Designing a minibinder against a Hyphomicrobiales DNA lyase

A binder at this site on a Hyphomicrobiales DNA lyase faced a mixed chemical problem. Nonpolar side chains, which gain from being buried, lay among charged groups and exposed backbone, which need polar partners once water is displaced. A 77-residue minibinder had to accommodate both.

The target sequence was: MKAFSAGSITQAVCAICPDIEQRIANGATARCERSLWWELSACVLSSQVPYPLASEAASAIDLTGYLFEPDCLQDLSDRLNAILRQPLTTTGRRYRFPCARAKQLATTKERVTNQFGTLTALLSELENPVAARNWLVNFAPGLGPKQASMFLRNSGFSYDLAILDRHVLNYMELTGLRSENSKPIATMKEYRFDEDSMRSHARELGFAVGILDWAIWIVMRVAGTEQGARA

The starting binder sequence was: MKKVVKFKSIDDLVRQLKEELNLSDEDAKILKKIFKLFEKDGLISGEAIIDFDTNDSGNPGPNLNADIININDEEKQ

Every structure here was computed, and every verdict on binding came from a prediction about the interface, with nothing measured.

Initially, the binder's second helix lay across target residues including F4, A12, I16 and V222. A long binder loop passed target R153 and W217, and the binder's third strand ran beside target R221 to G224. Each design was made from, and compared with, the best design so far.

The F38M+E74S variant was assessed first, and its predicted binding was weaker than that of the starting design. In the binder's helix, F38 had touched target F4, A12, V222 and A223, whereas methionine reached only F4. The flexible chain probably filled this nonpolar space less well, although loop position 74 also gave up a marginal contact with target M1.

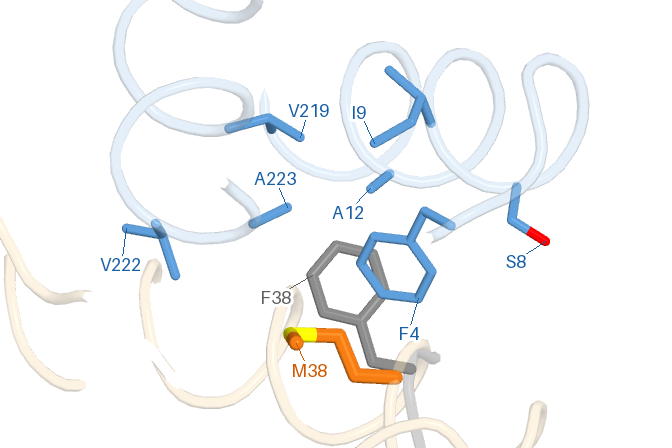
F38M near target F4, A12, V222 and A223, with the old side chain gray, the new one orange and target residues blue. Only one of the repeated predictions is pictured each time, with dashes for its possible hydrogen bonds; the text goes by what most predictions agree on, which may be fewer bonds.

Following K33R+L37F, the target was predicted to be bound about as well as before. Both replacements lay in the helix. Arginine preserved the lysine's salt bridge to target D19, while phenylalanine kept the leucine's contacts with target Q11 and A12 and added S8 and A15. Conserving charge and nonpolar character seemed sufficient, and the starting design stayed.

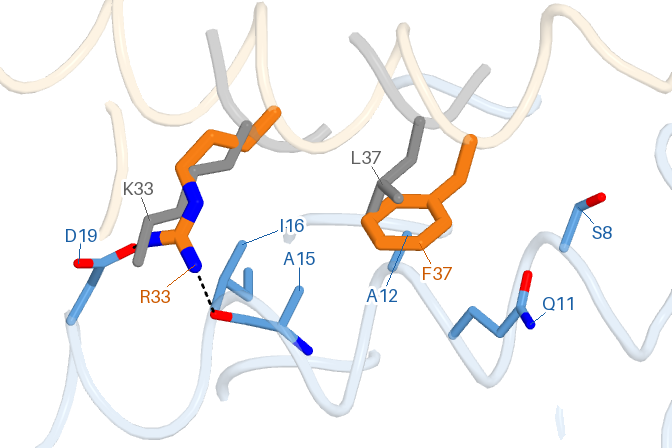
L37F and K33R near target Q11, A12, A15 and D19.

For E26R+L37K, the computed binding outlook was strongly negative. Helix position 26, previously just grazing target R23, now put a positive charge against it. Lysine at 37 hydrogen-bonded to target Q11 but lost A12. The binder moved, and its D67 lost a salt bridge to target R221. Repulsion and lost nonpolar contact could both have contributed.

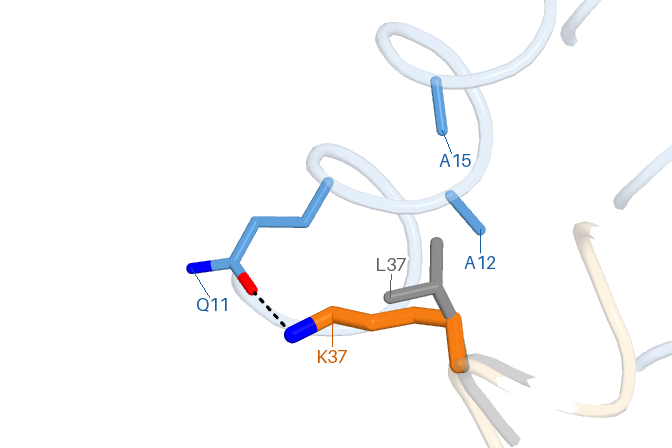
L37K near target Q11, A12 and A15.

When L43K+D67K was introduced, predicted binding weakened. Loop position 43 kept target F4 but lost K2. In the strand, reversing the charge at 67 traded the salt bridge with target R221 for contact with G224, and binder A66 and I68 lost their backbone hydrogen bonds to R221. Losing the arginine's acidic partner was a plausible cause.

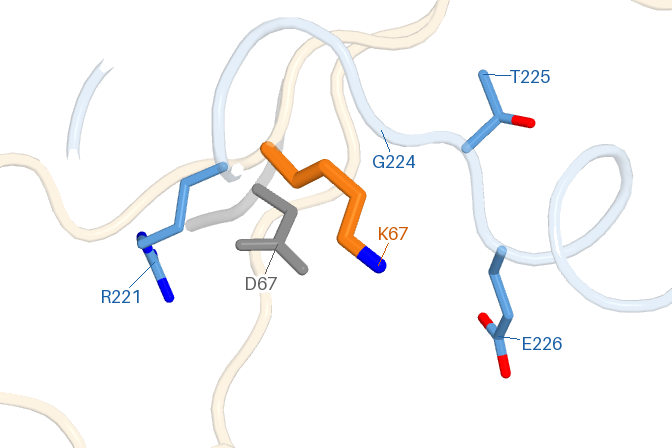
D67K near target R221 and G224.

The L43M+L64M variant had modelled binding on par with the best design so far. Methionine at 43 also kept target F4 and lost K2, suggesting that the K2 contact was dispensable. In the long loop, position 64 exchanged a backbone hydrogen bond to target R221 for nonpolar contact with V222. Neither replacement was kept.

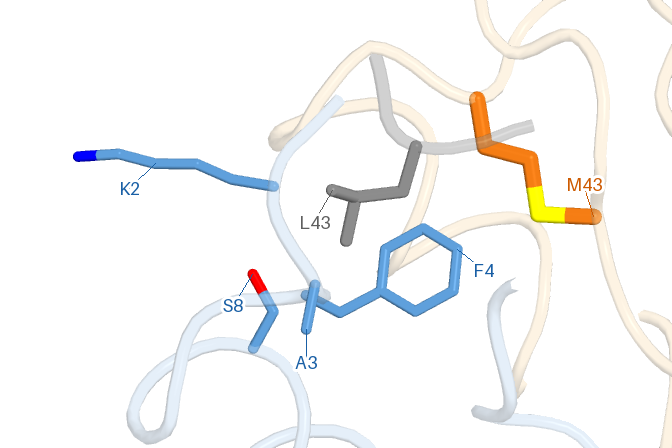
L43M near target K2 and F4.

After L43Y+E75I, the target was expected to be bound about equally well. Tyrosine at 43 touched target F4 without retaining the leucine's K2 contact, so this position apparently had room for a ring. Position 75, in the binder's tail, made no lasting contact in either form. The starting design remained the reference.

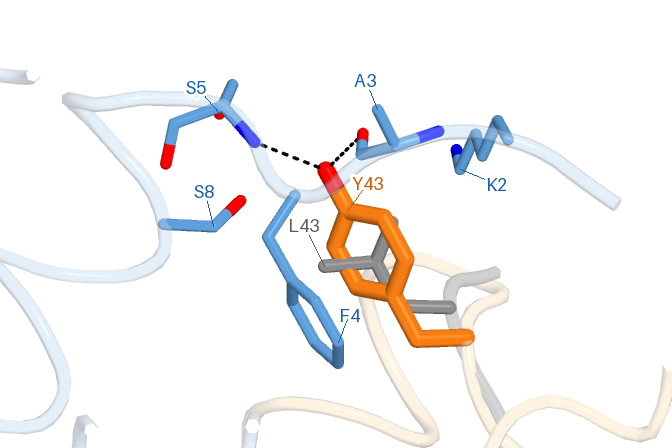
L43Y near target K2 and F4.

The predicted outlook for P60H+K76R was neutral. Loop residue P60 had rested against target M150 and R153, with a backbone hydrogen bond to the latter. Histidine met target I163, D165 and W217 instead, perhaps trading comparable contacts. Tail position 76 stayed free of the target, and neither replacement was retained.

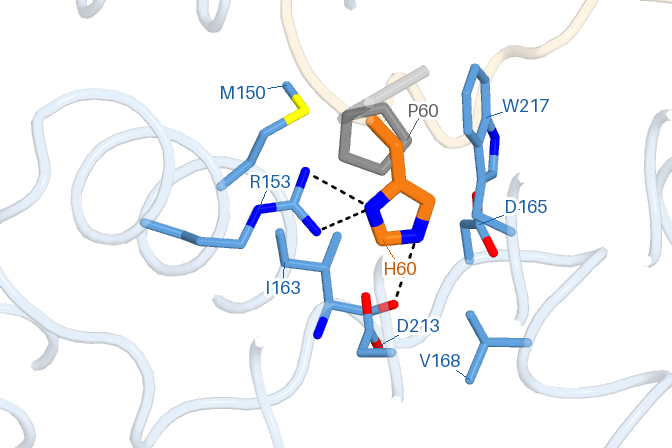
P60H near target M150, R153, I163, D165 and W217.

With F38L+N65D introduced, predicted binding improved. Leucine at 38 kept target F4 and A223 and exchanged A12 and V222 for S8 and I9, while binder D41 gained a hydrogen bond to the backbone of target S5. Loop position 65 went from brushing target P52 to resting against it. The compact, branched leucine may have seated the helix better, though its effect was not isolated. This became the best design so far, carrying both replacements forward.

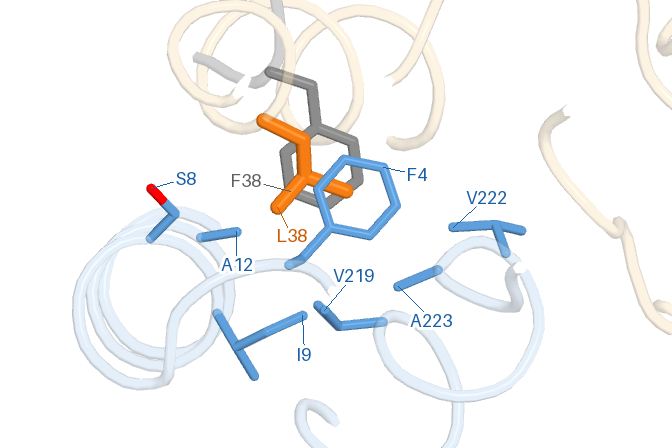
F38L near target F4, S8, I9 and A223.

The F35R+L38D variant was predicted to bind far more weakly than that design. Helix residue F35 had covered target V222, and L38 had lain against target F4, S8, I9 and A223. No reliable binding arrangement emerged, so the new contacts could not be read. Burying charges against this largely nonpolar surface would presumably have been costly.

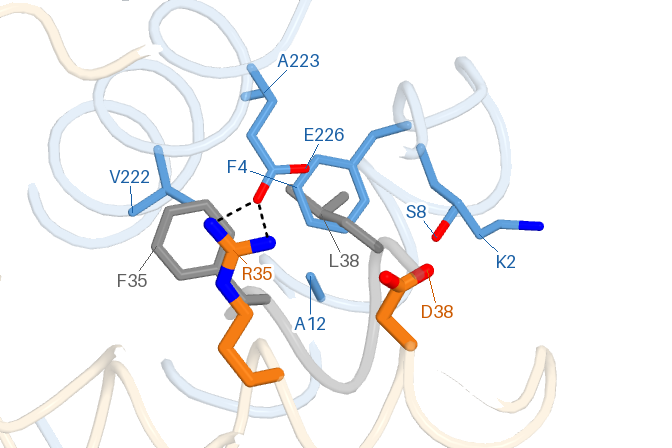
L38D and F35R near target F4, S8, V222 and A223.

Following F35H+N63A, the target was predicted to be held about as well as by the best design so far. Histidine preserved the phenylalanine's contact with target V222, suggesting that a more polar ring could serve at 35. Loop position 63 had no persistent partner before or after. These replacements were set aside.

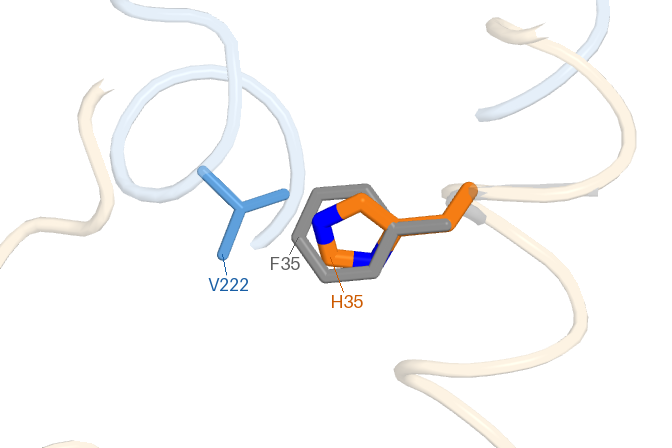
F35H beside target V222.

For I69F+E75T, the modelled outlook was sharply negative. Strand residue I69 had lain against target T225 and E226, but phenylalanine found no lasting partner. Threonine at 75 removed a like-charge encounter with target E226, which should have helped. Nevertheless, the binder shifted and its D67 lost target H167 and R221. The ring may have suited the strand less well than β-branched isoleucine.

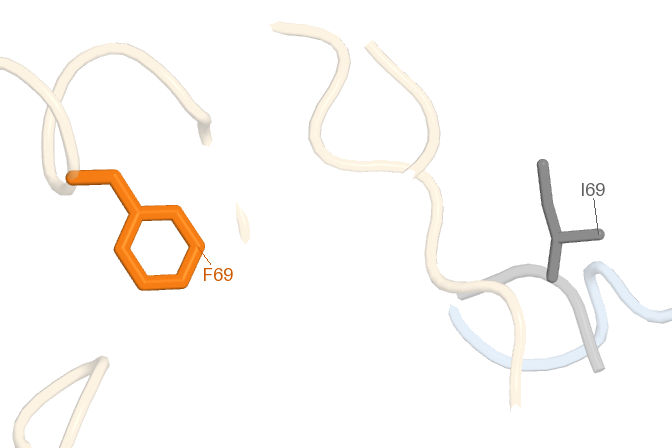
I69F, with the old binder overlaid on the new pose and no target residue near enough to draw.

Introducing K40L+I68Y greatly weakened predicted binding. Helix position 40 went from grazing target Q11 to touching K2 and F4. Strand residue I68 had paired its backbone with target R221 and G224 while covering V222; tyrosine instead met target H167 as the binder repositioned. The larger side chain perhaps could not fit while the backbone stayed paired.

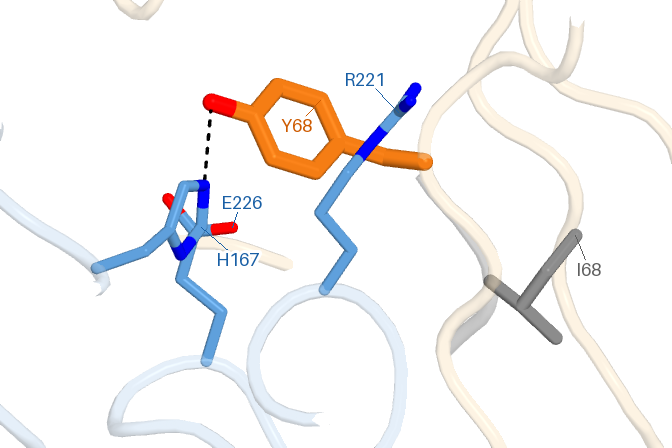
I68Y near target H167, R221 and E226, with the old binder overlaid on the new pose.

The G58F+P62F variant had stronger computed binding than the best design so far. Loop residue G58 had only skimmed the surface, whereas phenylalanine lay against target Y51 and M150 and made a backbone hydrogen bond to R153. Position 62 touched target I218 both before and after. New nonpolar burial at 58 was the likelier explanation, although the replacements were only tested together. Both joined L38 and D65 in the new best design so far.

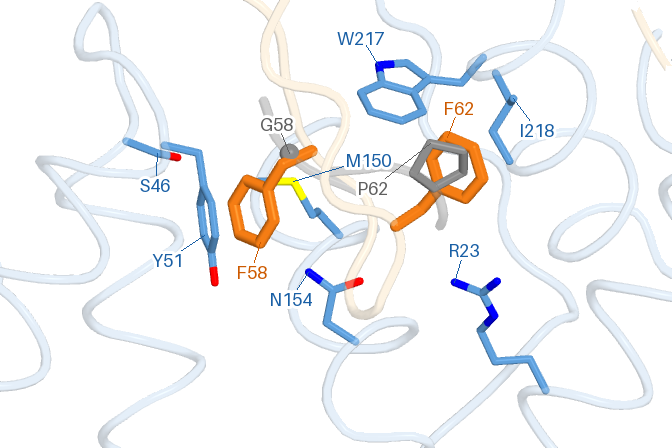
G58F and P62F near target Y51, M150 and I218.

Following D67F+N70Q, the target was expected to be bound less well. Phenylalanine at 67 touched target R221 but sacrificed the salt bridge and a hydrogen bond to H167. Binder N70 had contacted target F4 and hydrogen-bonded to the backbone of V222, G224 and E226; glutamine hardly reached G224. Its extra methylene may have spoiled that geometry, though either replacement could have been responsible.

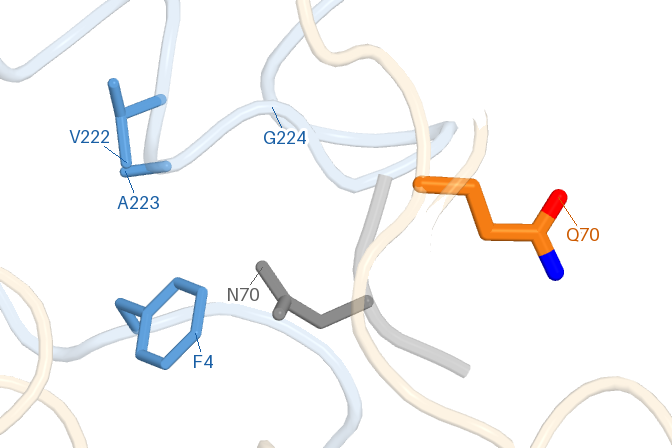
N70Q near target F4, V222 and G224.

The predicted outlook for N55D+D67F was strongly negative. Loop position 55 went from a glancing to a closer contact with target P50. Phenylalanine at 67 now met target V222, again abandoning H167 and the R221 salt bridge, and binder I68 lost its backbone bond to R221. Every design that removed the aspartate at 67 had fared worse, pointing to a need for that charge.

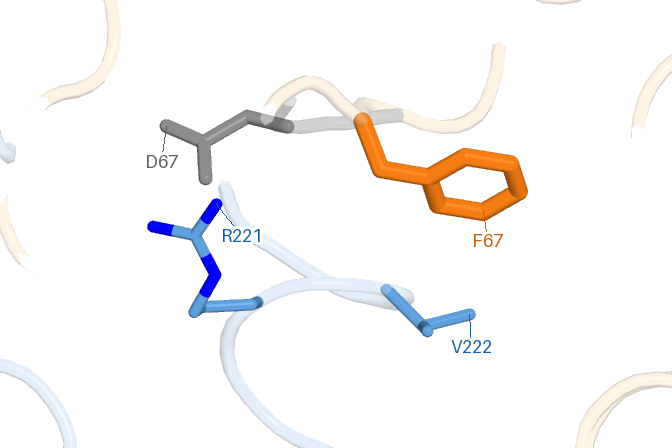
D67F near target R221 and V222, with the old binder overlaid on the new pose.

When L38R+D65V was introduced, modelled binding fell steeply. Arginine at 38 kept only target F4, losing S8, I9 and A223, and binder D41 lost its hydrogen bond to the S5 backbone. Valine at 65 scarcely reached target P52, which aspartate had contacted. As with aspartate at 38, a charge seemed ill suited to this nonpolar recess.

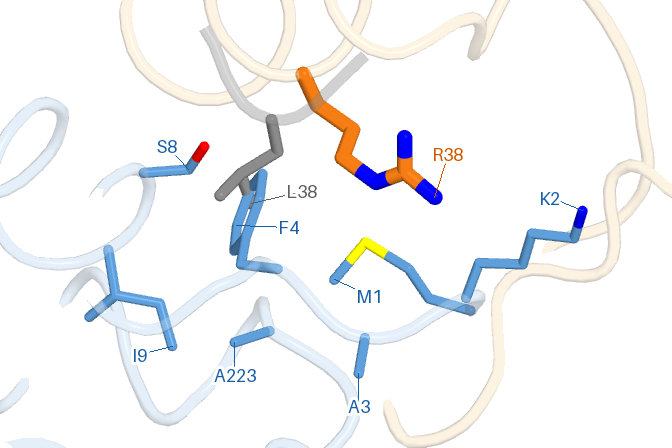
L38R near target F4, S8, I9 and A223.

The F58D+I69N variant was predicted to bind much more weakly than the best design so far. Aspartate at 58 formed a salt bridge with target R221 but gave up Y51, M150 and R153. Asparagine at 69 lost the isoleucine's hold on target T225 and E226, and binder N70 lost backbone pairing with target G224. The new ion pair apparently could not repay those losses.

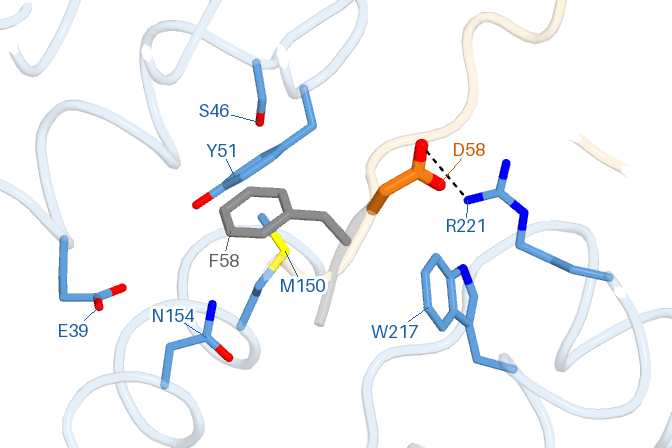
F58D near target Y51, M150 and R221.

After D56E+E74L, the target was predicted to be bound less tightly. Glutamate at loop position 56 remained near the like charge of target D165 but added a salt bridge to R166. Tail position 74 had no lasting contact either way. These local contacts did not explain the decline, although binder N70 lost target F4 and its hydrogen bonds to the V222 and G224 backbone.

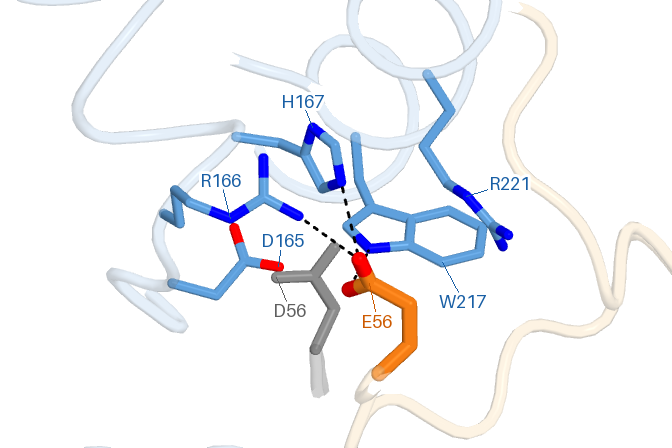
D56E near target D165 and R166.

The best design overall therefore carried F38L+G58F+P62F+N65D. It was predicted to bind better than the starting design, with a confidently modelled interface.

Its sequence was: MKKVVKFKSIDDLVRQLKEELNLSDEDAKILKKIFKLLEKDGLISGEAIIDFDTNDSFNPGFNLDADIININDEEKQ

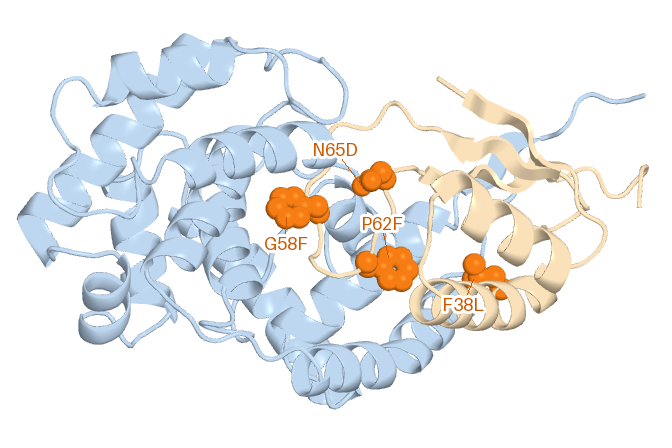
The whole final complex, with the target pale blue, the binder pale orange and side chains that differ from the start as orange spheres.

Because replacements came in pairs, the lessons for individual positions remained inferences. Along the binder's helix, the predictions favored nonpolar coverage: leucine at 38 against target F4, I9 and A223, leucine or phenylalanine at 37, and a ring at 35 over target V222. Binder 33 accepted lysine or arginine opposite target D19, and 43 accepted leucine, methionine or tyrosine. In the long loop, they favored phenylalanine at 58 against target Y51 and M150, accompanied by binder F62 and D65.

In the strand, the predictions favored aspartate at 67 for target R221, isoleucine at 68 and 69, and asparagine at 70, preserving backbone pairing with target R221 to E226. They disfavored charges at binder 38 and 58, a positive charge facing target R23, rings at binder 67 to 69, and new salt bridges gained at the expense of nonpolar contact or strand pairing.